A glutamate projects from a helix of the target, a STAS/SEC14 domain-containing protein from Hymenobacter, at the rim of a groove lined with aromatic and aliphatic side chains. The starting design, a 69-residue minibinder, laid its first helix along that groove and ringed the glutamate with arginines.

Target sequence: MLFPVIDSLVAQADAELRLLRFQWALLSEDHTRPAFMRGLALLAEHQATRVLVDFTGMPPTSVTEEIWLAQHWVPGILRQACLLQAAMVFDNEYDLHNWAKMKNLLGPSHLRSFQFQFFDDVVAALHWLTDSDAAVQRLQAEWKSGWRTTEAPPG

Starting binder sequence: DDDDDDFVDRVAVAFLLFLRFRRFRRSGGDLRFLRARIDDIGSLDFSPEEERLYRREFSDLYREARRRR

A model of the two together, with the target as the first chain:
């Protein structure tokens, strides 16, 4: 099921997978902390075990908002009681080398109650979260058709 | 769990680095943007170890960004 959170932030929920996916619409206005806080509430309401946040379309943020996201919002996602896997997507072709450095910074996964990974591609993240080509195709088809009310999405 | 909390803090550091370097790339590679953000983490509630990791990784990424110009 596809629905707006607040303004430009859109959510996709899948009850069978207990999955929540967040992504920004193209040509969107600036986001606000209420939208990020609503996203946290939705994770709890859906008892999400799998989370994807796609930052590709996120509008520019102030220095204060960058810090708030890092100190409060990201930890808020990762401390959700039901969480098993979280993926964050950045459009960062620059960083395969730096990707390896970030994996080293994060440390070994066996010491954690949940798994986390950065991706540069939403489809790769969805495969990692679902382990199912059919689920990925279904989620992507729903997302693409849901955006046809005004304009085609960027990706 | 203390191990989960430590991991969450490390994700926060990595996230901040990604977010700032994403913004830099979308600005057309303006290095002044990155330079303004090298020292502002002192007001954050990061541990000394996390701050040191941030500064080291930021510096490595900044040097690479300069070479690619």
């Amino acid at each position: 099921m596809l629905f707006p959170v607040i303004d430009s932030l859109v959510a996709q929920a899948d009850a069978e997978l207990r999955l929540l996916r967040f992504q920004w619409a193209l040509l969107s206005e600036d986001h606000t902390r209420p939208a990020f806080m609503r996203g946290l509430a939705l994770l709890a309401e859906h008892q999400a075990t799998r989370v994807l946040v796609d930052f590709t379309g996120m509008p520019p943020t102030s220095v204060t908002e960058e810090i708030w996201l890092a100190q409060h919002w990201v930890p808020g996602i990762l401390r959700q009681a039901c969480l098993l896997q979280a993926a964050m997507v950045f459009d960062n072709e620059y960083d395969l080398h730096n990707w390896a450095k970030m994996k080293n910074l994060l440390g070994p996964s066996h010491l954690r109650s949940f798994q986390f990974q950065f991706f540069d591609d939403v489809v790769a993240a969805l495969h990692w979260l679902t382990d199912s080509d059919a689920a990925v195709q279904r989620l992507q088809a729903e997302w693409k058709s849901g955006w046809r009310t005004t304009e085609a999405p960027p990706g | 769990d203390d191990d989960d909390d430590d991991f969450v803090d490390r994700v926060a550091v990595a996230f901040l680095l990604f977010l700032r370097f994403r913004r830099f790339r979308r600005s057309g590679g303006d290095l002044r943007f990155l330079r303004a953000r090298i020292d502002d983490i002192g007001s954050l509630d990061f541990s000394p170890e996390e701050e040191r990791l941030y500064r080291r990784e930021f510096s490595d990424l900044y040097r690479e960004a300069r070479r690619r110009r």

Nothing was measured in a laboratory: every structure and outcome here came from computational prediction. Each variant was built on the running best and compared with it, and only improvements were carried forward. Substitutions always refer to the binder.

In terms of predicted binding, Arg37→Leu was neither a gain nor a loss. Arg37, in the second helix, had formed a salt bridge with the target's Glu66, whereas leucine made no stable contact. Binder Arg20 and Arg23 also paired with Glu66, which may have made this bridge redundant.

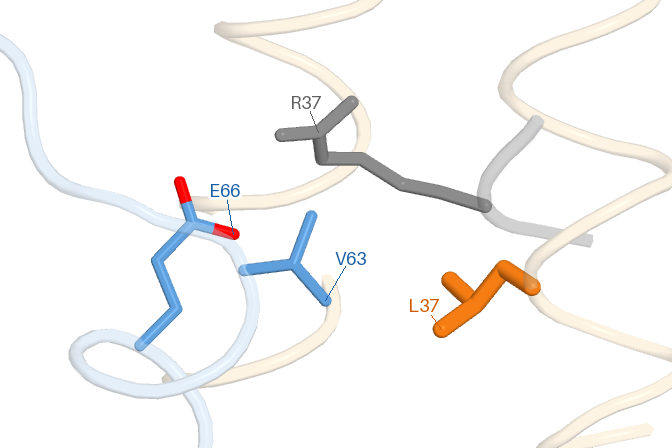
Arg37→Leu near Val63 and Glu66, with the old side chain gray, the new one orange and target residues blue. In every panel, a dashed line is a polar contact in that particular model; only those that persist from model to model count as bonds in the text.

For Phe18→Ile, the predicted binding call was no change. In the first helix, isoleucine kept the phenylalanine's contacts with the target's Phe90, Trp99, Met102 and Phe118 and added Tyr94. This patch apparently accepted hydrophobic bulk without requiring a ring.

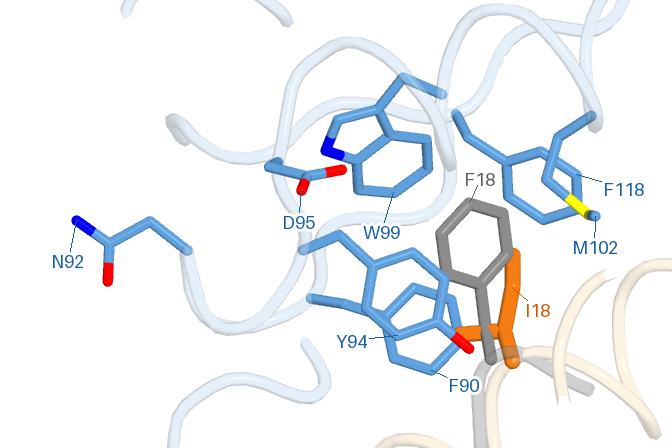
Phe18→Ile among the target's Phe90, Tyr94, Trp99, Met102 and Phe118.

Phe15→Asp was flagged as a large predicted loss of affinity. Phe15 had reached from the first helix into a pocket formed by the target's Phe55, Leu69, Ala70, Val74, Met88 and Phe90. With aspartate, the binder could not be placed reliably, probably because burying a charge among nonpolar side chains is costly.

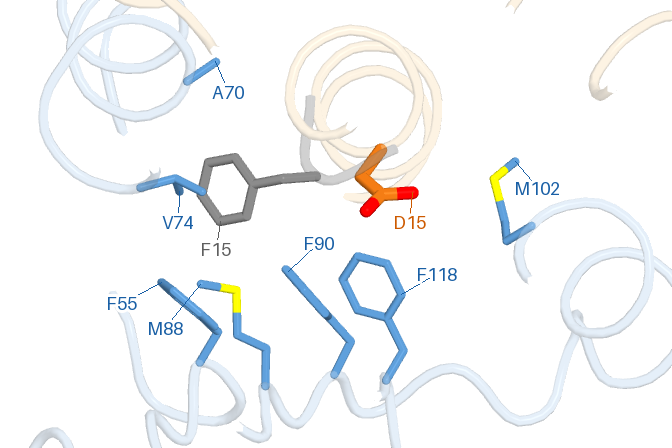
Phe15→Asp, laid onto the earlier pose, near the target's Phe55, Val74, Met88 and Phe90.

Ala14→Val improved predicted binding and became the running best. Alanine, in the first helix, had touched only the target's Phe118, while valine also reached Met102, Leu105 and Leu106. Its extra methyl groups seemed to fill spare room against this hydrophobic wall.

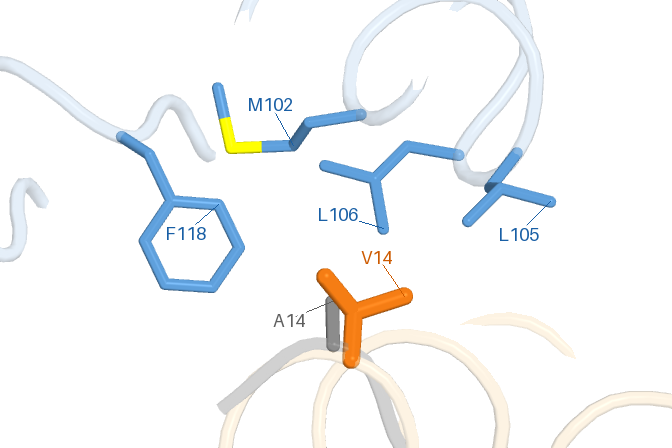
Ala14→Val against the target's Met102, Leu105, Leu106 and Phe118.

The call on Asp4→Glu was no change in predicted binding. Near the start of the first helix, both acids hydrogen-bonded to the target's Ser113, including its backbone. Contacts with the target's Phe114 disappeared here and at binder Val8, without evident cost.

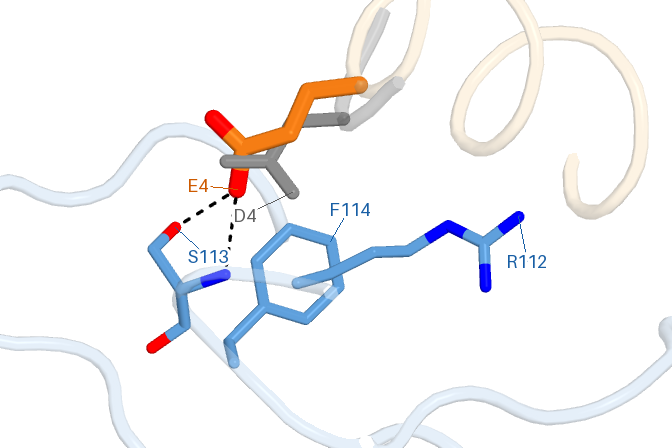
Asp4→Glu beside the target's Arg112, Ser113 and Phe114.

Leu44→Ile brought a large predicted drop in affinity. This loop residue let go of the target's Ile67, the binder shifted, and its Arg20 lost the salt bridge to Glu66. Isoleucine branches next to the backbone, which may have disturbed the loop.

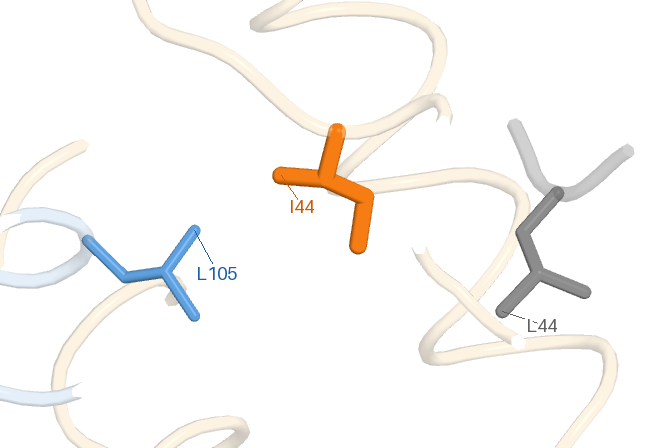
Leu44→Ile, with the old binder laid onto the new pose and the target's Leu105 drawn.

In terms of predicted binding, Leu53→Phe was a long step backward. Leu53, in the third helix, had only grazed the target's Leu105, and phenylalanine held no lasting contact. Binder Arg10 lost its hydrogen bond to the Leu105 backbone, and Leu44 left the target's Ile67. These scattered losses suggested that the ring upset the binder's own packing.

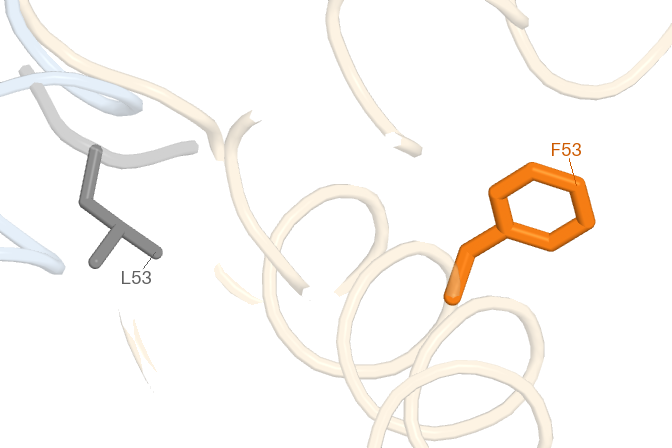
Leu53→Phe, with the old binder laid onto the new pose and no target residue near enough to draw.

The predicted binding call for Leu61→Ile was a loss. This third-helix position kept its contact with the target's Asn98 and added Met102, while binder Asp4 slipped off the target's Phe114. The contacts did not readily explain the decline, though isoleucine does suit helices less well than leucine.

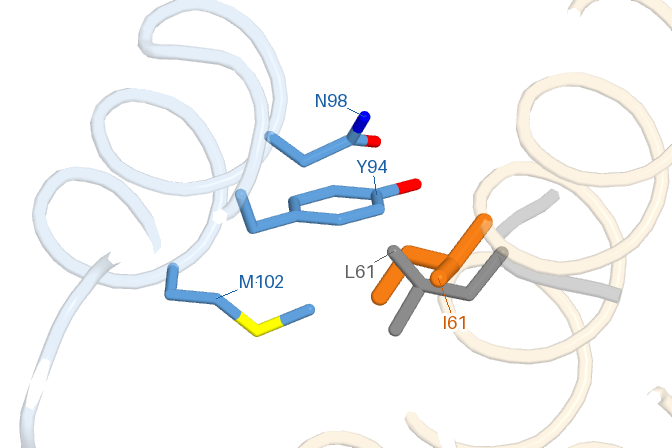
Leu61→Ile near the target's Tyr94, Asn98 and Met102.

Phe7→Ala appeared neutral for predicted affinity. The first-helix ring had rested on the target's Leu106, Arg112, Phe114 and Phe116; alanine met His110 and Leu111 instead, and binder Asp4 lost its hydrogen bonds to Ser113. New contacts from binder Val11 and Phe15 to the target's Val74 and Trp73, respectively, may have compensated.

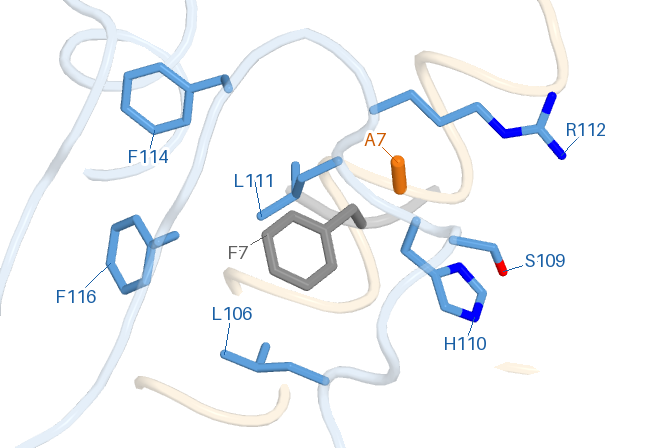
Phe7→Ala near the target's Leu106, His110, Leu111, Arg112, Phe114 and Phe116.

Arg10→Phe + Val14→Ala left predicted binding far below the running best. Phe10 gave up the arginine's hydrogen bond to the target's Leu105 backbone and lay against Trp99, Met102 and Leu106. Ala14 lost the target's Leu105 and Leu106 while picking up Trp99. Undoing the earlier valine gain probably contributed, but the effect of Phe10 was not isolated.

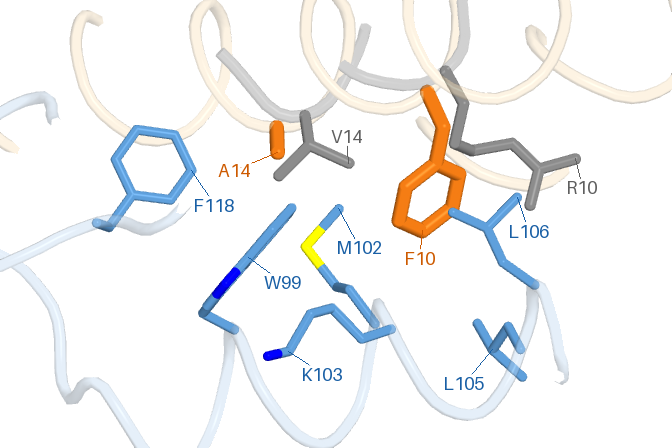
Arg10→Phe + Val14→Ala beside the target's Trp99, Met102, Leu105, Leu106 and Phe118.

For Phe15→Ile, the call was a predicted loss of binding. Isoleucine still touched the target's Ala70, Val74, Met88 and Phe90 but no longer reached Phe55 or Leu69, and binder Arg20 lost its bridge to Glu66. Hydrophobicity alone seemed insufficient in this pocket without the ring's reach and shape.

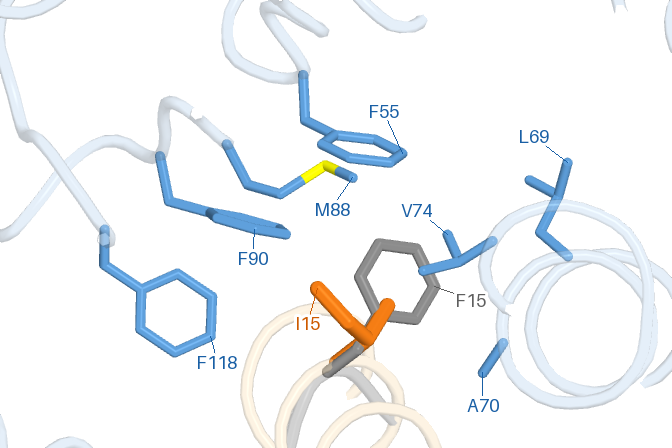
Phe15→Ile among the target's Phe55, Leu69, Ala70, Val74, Met88 and Phe90.

Phe33→Tyr was flagged as a predicted affinity gain and joined Val14 in the running best. The second-helix phenylalanine had merely brushed the target's Glu66, whereas tyrosine hydrogen-bonded to it. The added hydroxyl plausibly gave the carboxylate a partner while preserving the ring. Binder Arg22 also gained a salt bridge to the target's Asp91.

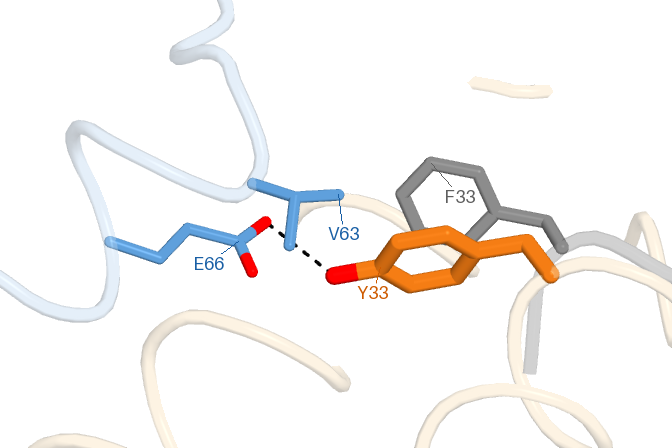
Phe33→Tyr next to the target's Val63 and Glu66.

Phe7→Tyr neither raised nor lowered predicted binding. Tyrosine kept the target's Leu106, Arg112 and Phe114 and traded Phe116 for Ser109. Together with the alanine variant, this pointed to a permissive position.

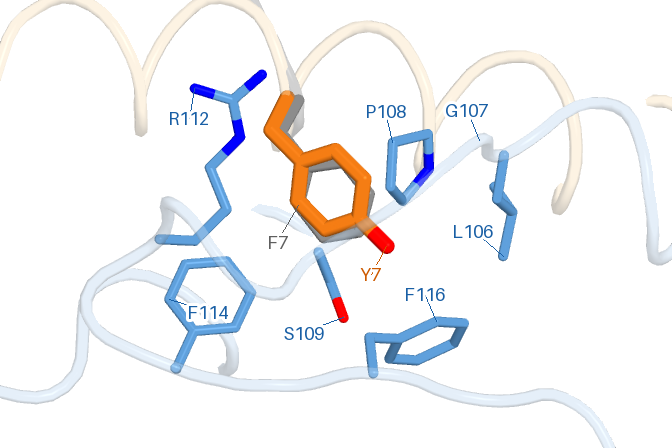
Phe7→Tyr near the target's Leu106, Ser109, Arg112, Phe114 and Phe116.

The predicted binding call for Phe15→Tyr + Glu64→Val was a large loss. Tyr15 stayed in the pocket but lost the target's Met88 and Phe118, and binder Arg22 lost its hydrogen bond to the Thr56 backbone. Val64, in the third helix, removed a charge close to the target's like-charged Asp95 and made no persistent contact. A hydroxyl in the nonpolar pocket was the likelier cause, although neither substitution was tested alone.

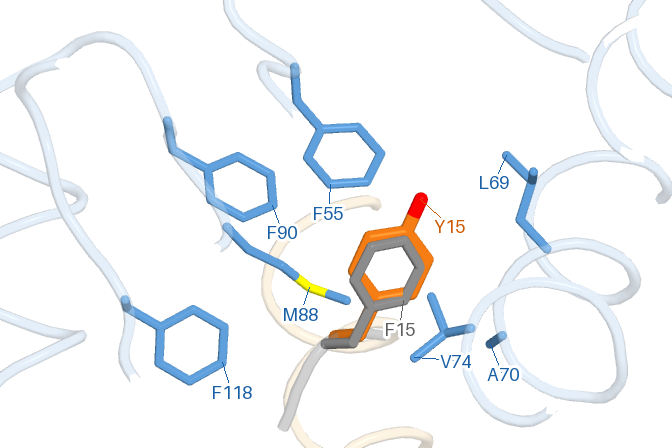
Phe15→Tyr among the target's Phe55, Val74, Met88, Phe90 and Phe118.

Leu44→Ala made little difference to predicted affinity. Leucine had leaned on the target's Ile67 and Gln71, which alanine only skimmed. Elsewhere, binder Asp9 gained a salt bridge to the target's Arg79, and Arg68 lost one to Asp95. Isoleucine's earlier penalty therefore looked more like a matter of shape than of lost contact.

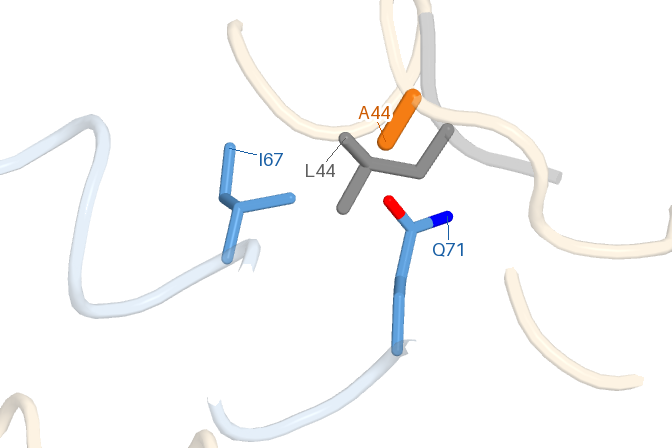
Leu44→Ala beside the target's Ile67 and Gln71.

In terms of predicted binding, Asp3→Ser was level with the running best. At the tip of the first helix, a glancing contact with the target's Arg112 became an equally faint one with Leu111. Neither side chain appeared to contribute much.

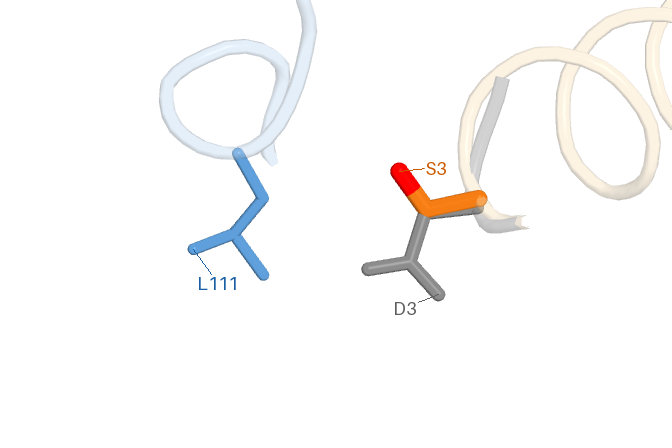
Asp3→Ser near the target's Leu111.

The call on Arg68→Val was no change in predicted binding. Arginine, at the end of the third helix, had touched the target's Tyr94 and formed a salt bridge with Asp95; valine did neither. Such peripheral ion pairs often add little because water competes for both charges.

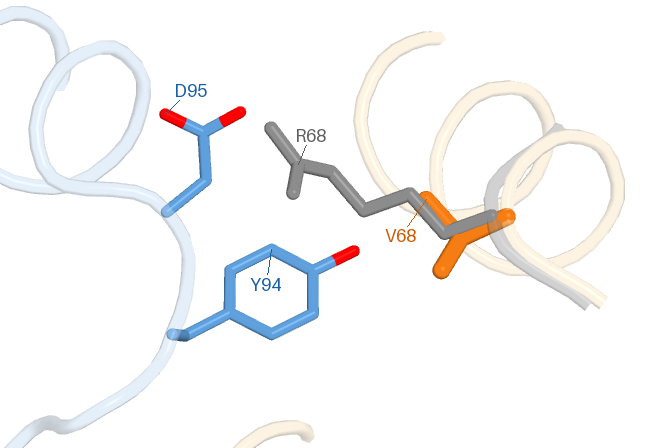
Arg68→Val near the target's Tyr94 and Asp95.

Asp5→Glu + Leu44→Tyr registered a predicted affinity gain, and both entered the running best. Glu5, in the first helix, preserved the salt bridge to the target's Arg79. Tyr44 kept the target's Ile67 but lost Gln71, and binder Leu16 and Phe46 now met Ile67 too. Closer packing around Ile67 may have outweighed a new like-charge approach between binder Arg10 and target Arg112, but neither substitution could be credited alone.

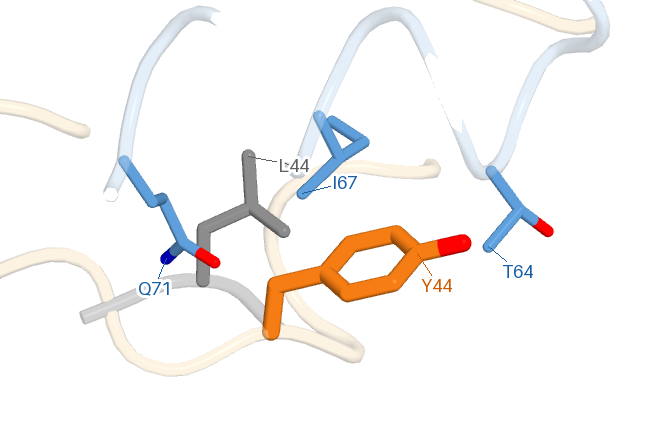
Leu44→Tyr beside the target's Thr64, Ile67 and Gln71.

Arg20→Phe was a major step backward in predicted binding. The first-helix salt bridge to the target's Glu66 vanished, and the ring found no stable partner. Farther away, binder Asp4 lost its hydrogen bonds to the target's Ser113. Unlike Arg37, this arginine seemed to help hold the main helix in place.

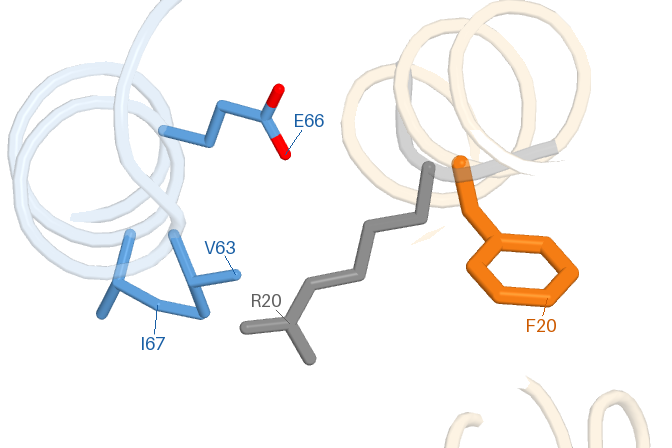
Arg20→Phe near the target's Val63, Glu66 and Ile67.

The best design overall carried Asp5→Glu + Ala14→Val + Phe33→Tyr + Leu44→Tyr. Its predicted binding was far better than that of the start, and its interface was modelled with confidence.

Final binder sequence: DDDDEDFVDRVAVVFLLFLRFRRFRRSGGDLRYLRARIDDIGSYDFSPEEERLYRREFSDLYREARRRR

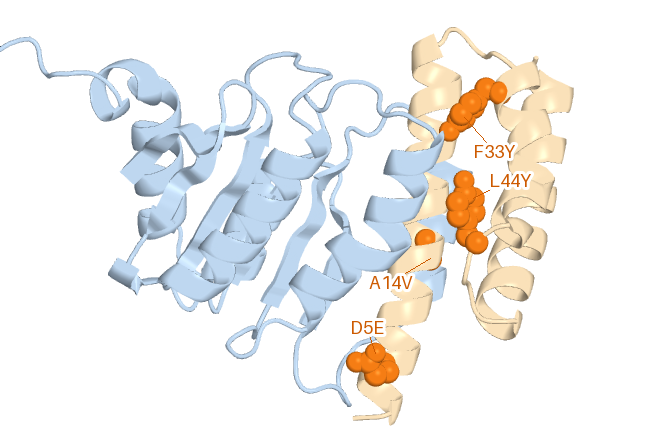
The final complex, with the target pale blue, the binder pale orange and the substituted side chains as orange spheres.

Against this target, the predictions favored a helix with a closely fitted hydrophobic face. Binder position 15 did best with phenylalanine in the pocket by the target's Phe55, Met88 and Phe90. Position 14 preferred valine to alanine against Met102, Leu105 and Leu106, and position 18 accepted either phenylalanine or isoleucine.

At the rim, the predictions favored polar partners for the target's Glu66, notably binder Arg20 and Tyr33. Binder Arg22, Arg23 and Arg26 also engaged the target's backbone and acidic side chains, but were never varied. Tyr44 against the target's Ile67 was favored in combination with Glu5, while binder positions 3, 4, 7, 37 and 68 tolerated the substitutions tried.

The predictions argued against charge, a smaller side chain or probably a hydroxyl at position 15, and against replacing Arg20 with a nonpolar ring. They also disfavored isoleucine at 44 or 61, phenylalanine at 53, and Phe10 paired with Ala14.